The binder covers a patch of β-strands and adjoining loops on a neuronal pentraxin-2-like protein from Ptychodera flava, possibly a single domain of it. This surface mixes greasy and aromatic side chains with polar ones, and offers backbone groups for hydrogen bonding.

Target sequence: MAAVTACLWVKTSPPGTKATLVSYAASTHDNEFVMDPAASLMLYVKGTQLSADLNVADGQWHHVCATWSSNGGNWAYYDNGAVFRTGSGLRSGDTITGGGIITLGQEQDKVGGN

Starting binder: GLLLILASFMADAENPEELIAKQREERKELAEEFEEEAEKEKEKVKRRLRGELDLDGDFEAARAYDD

The predicted pose of the binder on its target:
């Protein structure tokens, strides 16, 4: 895949709930494409990570998208239809390996809850 | 905590910004309906959302968790 667009409508309750929004593992990397954590989003492509510092764990609905392109390694985070943060050079010239396993909405287990 | 997700994973989108706007609008009502269903069925809505992307990389899912 030379480009990816991943979009979610997401709501955490209570606010600050720890969660991975998207975790995609392929034969090449366990962190082939990742959007986590919901309170301070990072973007992973082929194991390389960067901080976008987007908080969508505020107890409200967010429409969140991340985009990535092999052409220039250009990436963006969108929050509710508006660009939040962009960058370049993230795995430029690489491709995201298809045929992997996607997991959505991984909540962190807590002893005692709350 | 409750985590509600309606997701779409799309490969090789020609116009990502058009896809983003379309998906946001089309799925907004579905997200609200999903929340209502999760509240009504919360003991039954624990679902494992795990799938394989094909080589074209398309996937759509909905997930709800309860405390």
């Amino acid at each position: 895949m030379a480009a990816v667009t991943a979009c979610l409508w997401v709501k955490t309750s209570p606010p600050g709930t720890k969660a991975t929004l998207v975790s995609y593992a392929a034969s090449t990397h366990d962190n082939e494409f990742v959007m986590d954590p919901a309170a301070s989003l990072m973007l992973y492509v082929k194991g390389t990570q960067l901080s976008a510092d987007l908080n969508v764990a505020d107890g409200q609905w967010h429409h969140v998208c991340a985009t990535w392109s092999s052409n220039g390694g250009n990436w963006a985070y969108y929050d509710n239809g508006a660009v939040f943060r962009t960058g370049s050079g993230l795995r430029s010239g690489d491709t995201i390996t298809g045929g992997g396993i996607i997991t959505l909405g991984q909540e962190q287990d807590k002893v005692g809850g709350n | 905590g409750l985590l509600l997700i309606l997701a779409s994973f799309m490969a090789d989108a020609e116009n990502p910004e058009e896809l983003i706007a379309k998906q946001r609008e089309e799925r907004k009502e579905l997200a609200e309906e999903f929340e209502e269903e999760a509240e009504k069925e919360k003991e039954k809505v624990k679902r494992r959302l795990r799938g394989e992307l094909d080589l074209d990389g398309d996937f759509e899912a909905a997930r709800a968790y309860d405390d």

The 67-residue minibinder has three strands and a helix. Its first strand pairs with the target backbone around T5 and C7, its second pairs around I102 and L104, and its helix lies across H63 and W9. All structures and effects described here are computed predictions about the interface, and none has been measured.

## Design 1: L2V

L2V, at the start of the binder's first strand, leaves predicted affinity about level. Leucine only grazes target K11, T12 and E107. The shorter valine rests against T12, A19 and E107 and makes a backbone hydrogen bond to E107, but binder L53 loses target I102, perhaps offsetting the gain. The starting binder remains the running best.

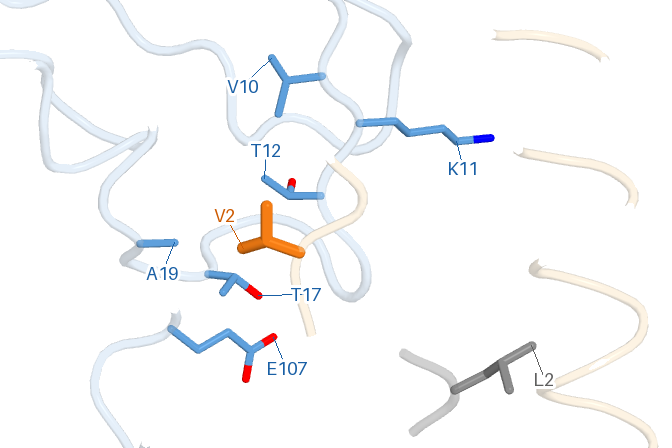
L2V near target T12, A19 and E107, with the old binder overlaid on the new pose, the old side chain gray, the new one orange and target residues blue. The close-ups each come from a single predicted structure, whose polar contacts are dashed; some don't hold up in repeat predictions, and the text doesn't count them.

## Design 2: E17A, E52A, R63L

With E17A in the helix, E52A in the second strand and R63L in the third, predicted affinity hardly moves. Of the original residues, only E52 has a consistent partner, target I101. The new binder cannot be placed reliably, so the result is doubtful and the changes are dropped.

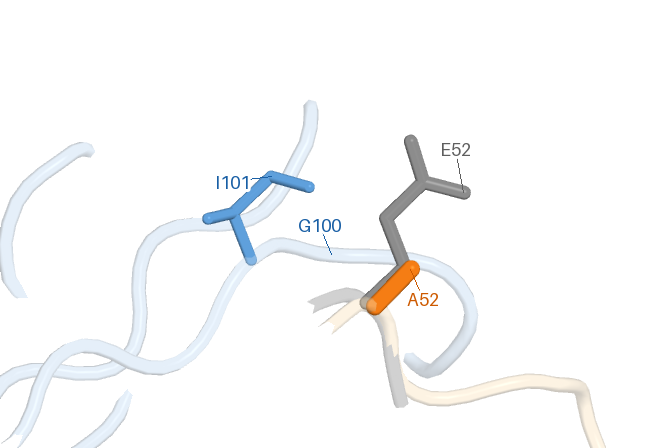
E52A beside target G100 and I101.

## Design 3: L6F

Predicted affinity holds steady with L6F in the first strand. Leucine leans on target W9, whereas phenylalanine meets it through a backbone hydrogen bond, which needs no particular side chain. The larger ring brings no evident benefit and is not kept.

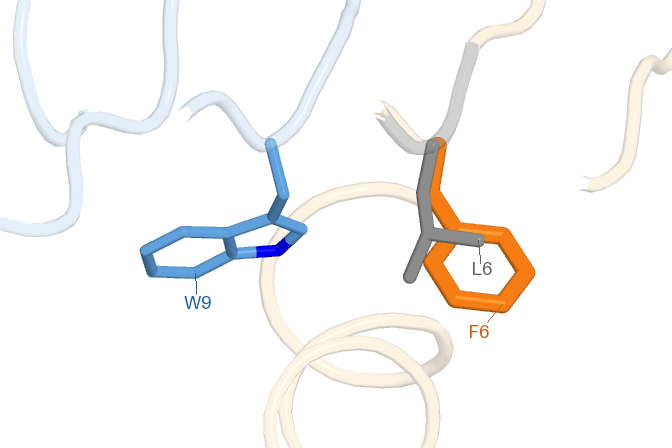
L6F next to target W9.

## Design 4: L2K, Q23D, R27Y

L2K joins two helix changes, Q23D and R27Y, and predicted affinity rises. Binder K2 makes a backbone hydrogen bond to target T12. D23 keeps glutamine's contact with target C7 and its hydrogen bond to H63, and now also nestles against that histidine, a plausible partner for a short acidic side chain. Y27 only brushes target W9, where arginine sat more firmly.

Nearby, binder L3 reaches target T12 and binder F9 reaches A6. No single change can take the credit, and all three enter the running best.

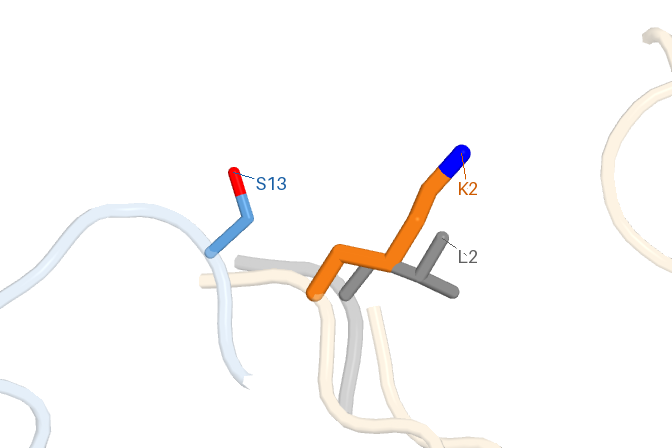
L2K beside target S13.

## Design 5: M10Y

M10Y, in the first strand, raises predicted affinity. Both residues pair with the backbone of target T5 and lie against it, though a flat ring may cover it better. The neighboring binder F9 also trades target V4 and F33 for V22 and L104. These contacts leave the cause open, and Y10 is carried forward.

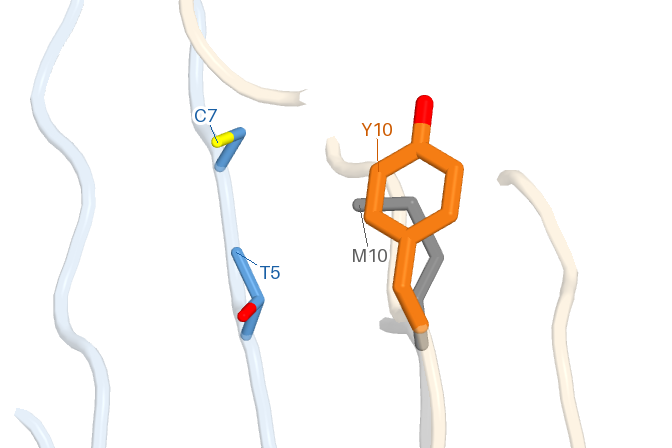
M10Y with target T5 and C7.

## Design 6: R48V

R48V, in the loop before the second strand, makes little difference to predicted affinity. Neither residue engages the target consistently, which may explain the tolerance, although a few contacts elsewhere lapse. The running best keeps R48.

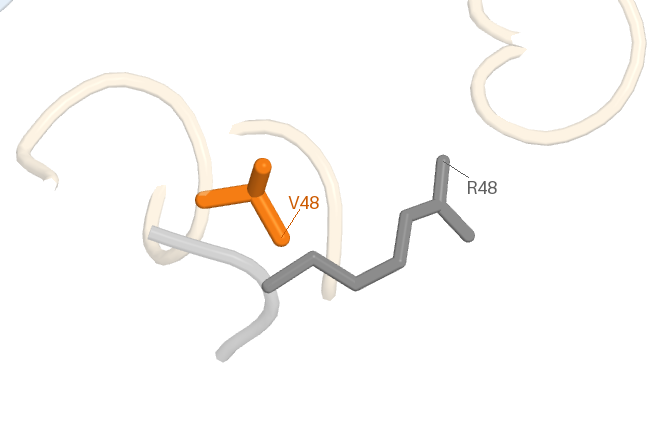
R48V, with the old binder overlaid on the new pose and no target residue near enough to draw.

## Design 7: R47S, R48V

Changing that loop with both R47S and R48V leaves predicted affinity much the same. Neither arginine has a regular partner, while S47 settles against target L104 and V48 skims it. Binder L55, however, loses target M1 and Y24, so gains and losses may cancel. Neither change stays.

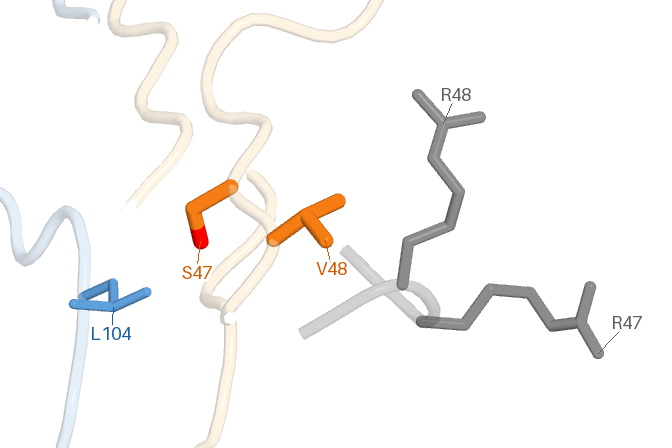
R47S and R48V near target L104, with the old binder overlaid on the new pose.

## Design 8: G51L

Predicted affinity rises with G51L in the second strand. Glycine lightly touches target I102 and T103, and leucine is just as tentative with I102 and L104. More happens in the first strand, where binder A7 gains target L8 and binder F9 moves from V22 and L104 to M1 and V4.

Leucine favors a strand more than flexible glycine does, so it may help by steadying the binder along this greasy edge. L51 joins the running best.

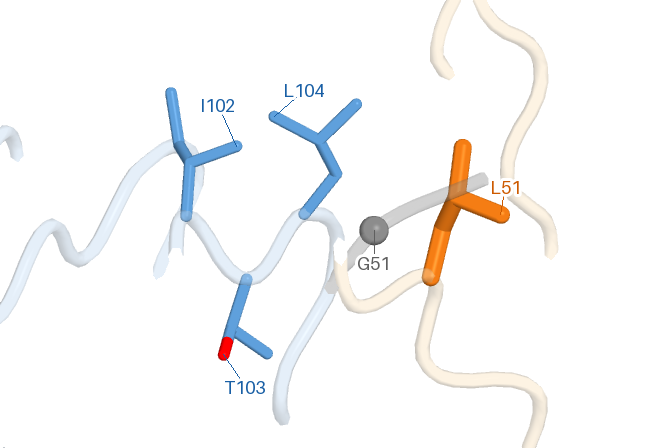
G51L alongside target I102, T103 and L104.

## Design 9: S8T

S8T adds a methyl group in the first strand, and predicted affinity falls. The backbone bond to target C7 survives, but binder A7 loses target L8, and F9 slips from M1 and V4 back to V22 and L104. The branched side chain may disturb how the strand sits. Serine stays.

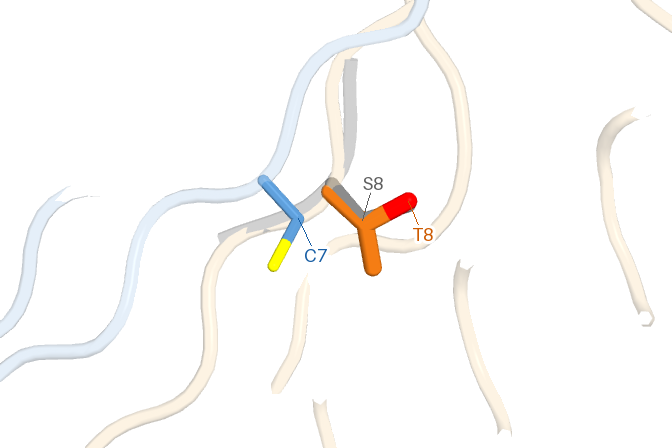
S8T opposite target C7.

## Design 10: L49T, R50M

Together, L49T and R50M in the second strand lower predicted affinity. T49 sits more snugly on target L104 than leucine does, but M50 gives up arginine's light touch on T103. Binder A7 and F9 shift as they do with S8T, hinting at an indirect cost. The pair is discarded without showing which change is responsible.

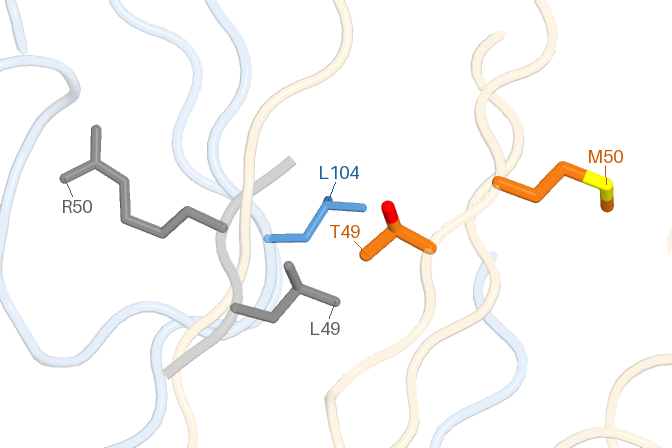
L49T and R50M near target L104, with the old binder overlaid on the new pose.

## Design 11: L3A, F9L, E17I

Predicted affinity falls when L3A and F9L in the first strand accompany E17I in the helix. Binder A3 loses leucine's contact with target G105. L9 keeps target I102 and touches A6, but misses M1 and V4, which the larger ring reaches. I17 cannot make the hydrogen bond that E17 forms with target Y78 in the running best. Any of these losses could matter, and all three changes are dropped.

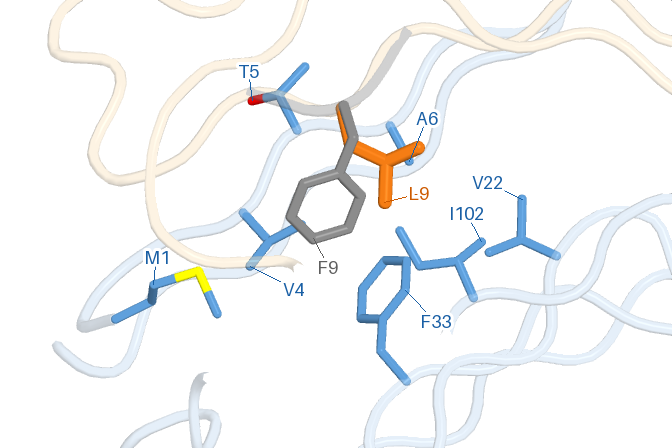
F9L among target M1, V4, A6 and I102.

## Design 12: I5L

I5L only moves a branch in a first-strand side chain, yet predicted affinity falls. Isoleucine fits among target L8, V10, L21 and L104. Leucine keeps all but L21, while binder F9 loses target M1. Shape seems to matter as well as greasiness in this cluster, so I5 remains.

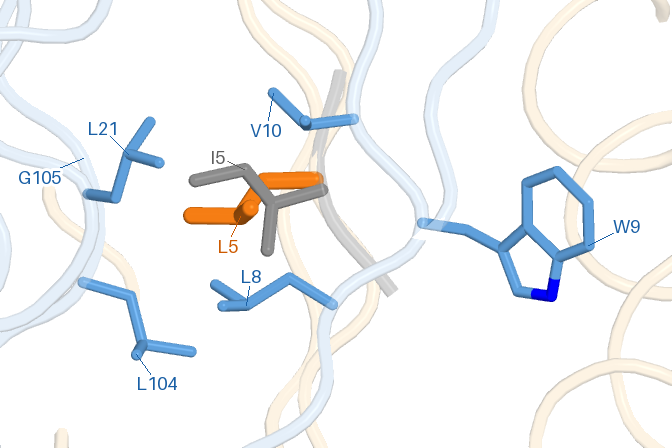
I5L among target L8, V10, L21 and L104.

## Design 13: R50E, L51K

R50E and L51K, in the second strand, bring predicted affinity down. The light contacts of R50 with target T103, and of L51 with I102 and L104, disappear, and binder F9 again leaves M1 and V4. Charged lysine is probably a poor match for this oily edge, though its effect cannot be separated from the charge reversal next door. Neither is kept.

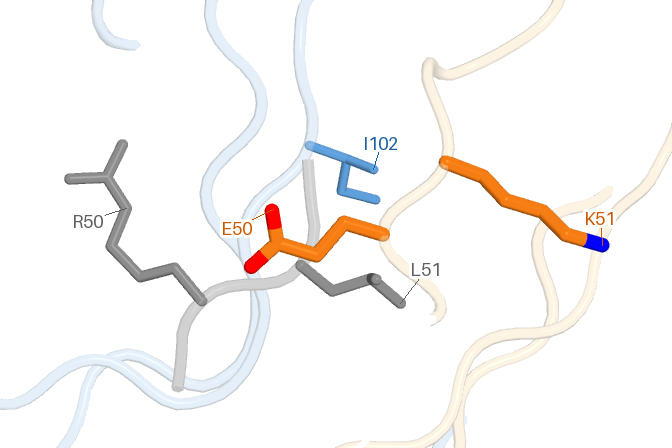
R50E and L51K near target I102, with the old binder overlaid on the new pose.

## Design 14: L6I, A7Q

With L6I and A7Q in the first strand, predicted affinity falls. Binder I6 retains the backbone bond to target W9, and Q7 touches L8 and L104 as alanine does, while binder A64 loses L104. A long polar side chain may crowd this greasy spot, but the contacts do not settle it. The running best is unchanged.

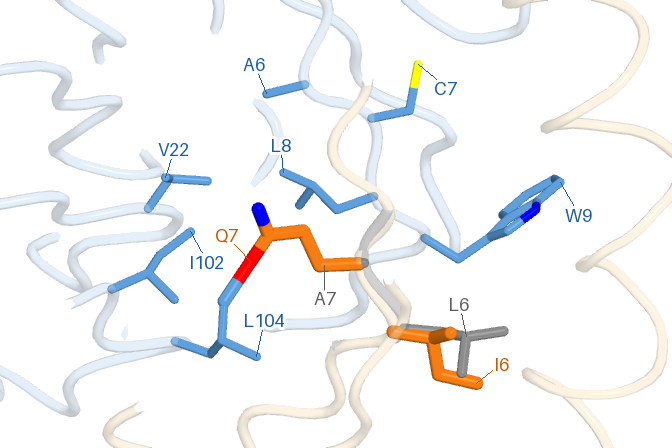
L6I and A7Q near target L8, W9 and L104.

## Design 15: R24K, D66I

Combining R24K in the helix with D66I in the third strand raises predicted affinity. Lysine preserves arginine's contacts with target W9, H63 and N80, apart from a hydrogen bond to the N80 backbone. D66 has no lasting partner, whereas I66 lies against target G105 and E107.

Replacing an acid near the acidic E107 with a side chain that can pack is a plausible benefit, though neither change is tested alone. Both enter the running best.

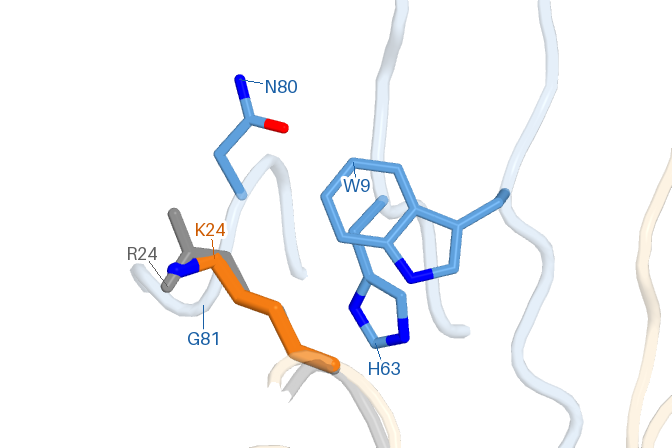
R24K with target W9, H63, N80 and G81.

## Design 16: A31D, E35Q, F59M

A31D and E35Q in the helix, with F59M in the third strand, make predicted affinity fall sharply. A31 tucks against target W9 and W61, but charged D31 keeps only W61. Neutral Q35 loses glutamate's salt bridge to target K11 and its hydrogen bond to W61. M59 loses phenylalanine's hold on target I102. Weakening several sites at once probably explains the size of the drop, and none of the changes is kept.

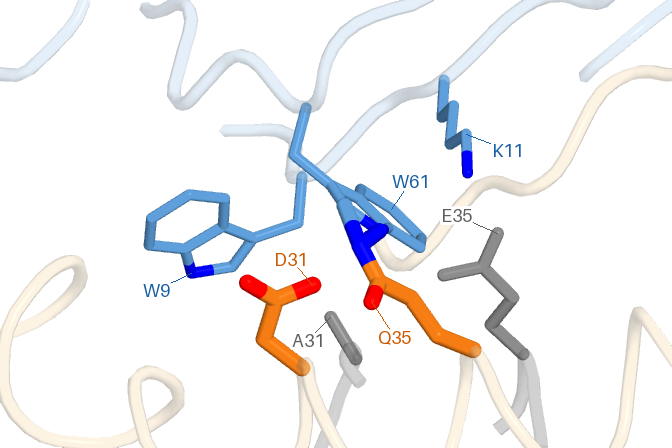
A31D and E35Q near target W9, K11 and W61.

## What this target wants

Design 15 is the best overall, carrying L2K, M10Y, Q23D, R24K, R27Y, G51L and D66I. Its interface is modelled with confidence, and its predicted affinity is far above the starting binder's.

Final binder: GKLLILASFYADAENPEELIAKDKEEYKELAEEFEEEAEKEKEKVKRRLRLELDLDGDFEAARAYID

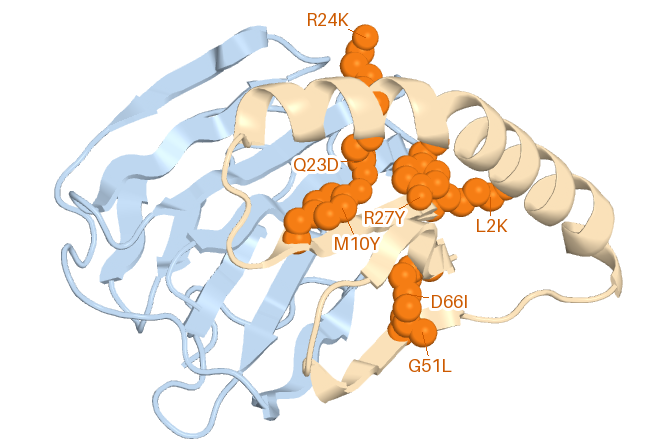
The final complex, with the target pale blue, the binder pale orange and side chains that differ from the start as orange spheres.

The predictions favor a binder that pairs backbones along two stretches, target A3 to S13 and G99 to L104, and fills the greasy surface between them. In the first strand, they favor isoleucine at binder position 5, unbranched serine at 8 and tyrosine at 10. Evidence from combined changes also supports a small A7 and an aromatic F9. Around target I102 to E107, the favored side chains are hydrophobic: L51 and, less certainly, F59 and I66.

The helix supplies polar partners, although these are only tested in groups. Binder E17 bonds to target Y78, D23 to H63, and E35 to K11 and W61, while K24 and the small A31 lie against W9.

The predictions argue against reshaping positions 5 and 8. More tentatively, they disfavor charge at 31 or 51, a long polar residue at 7, and removing the acid at 35 or the rings at 9 and 59.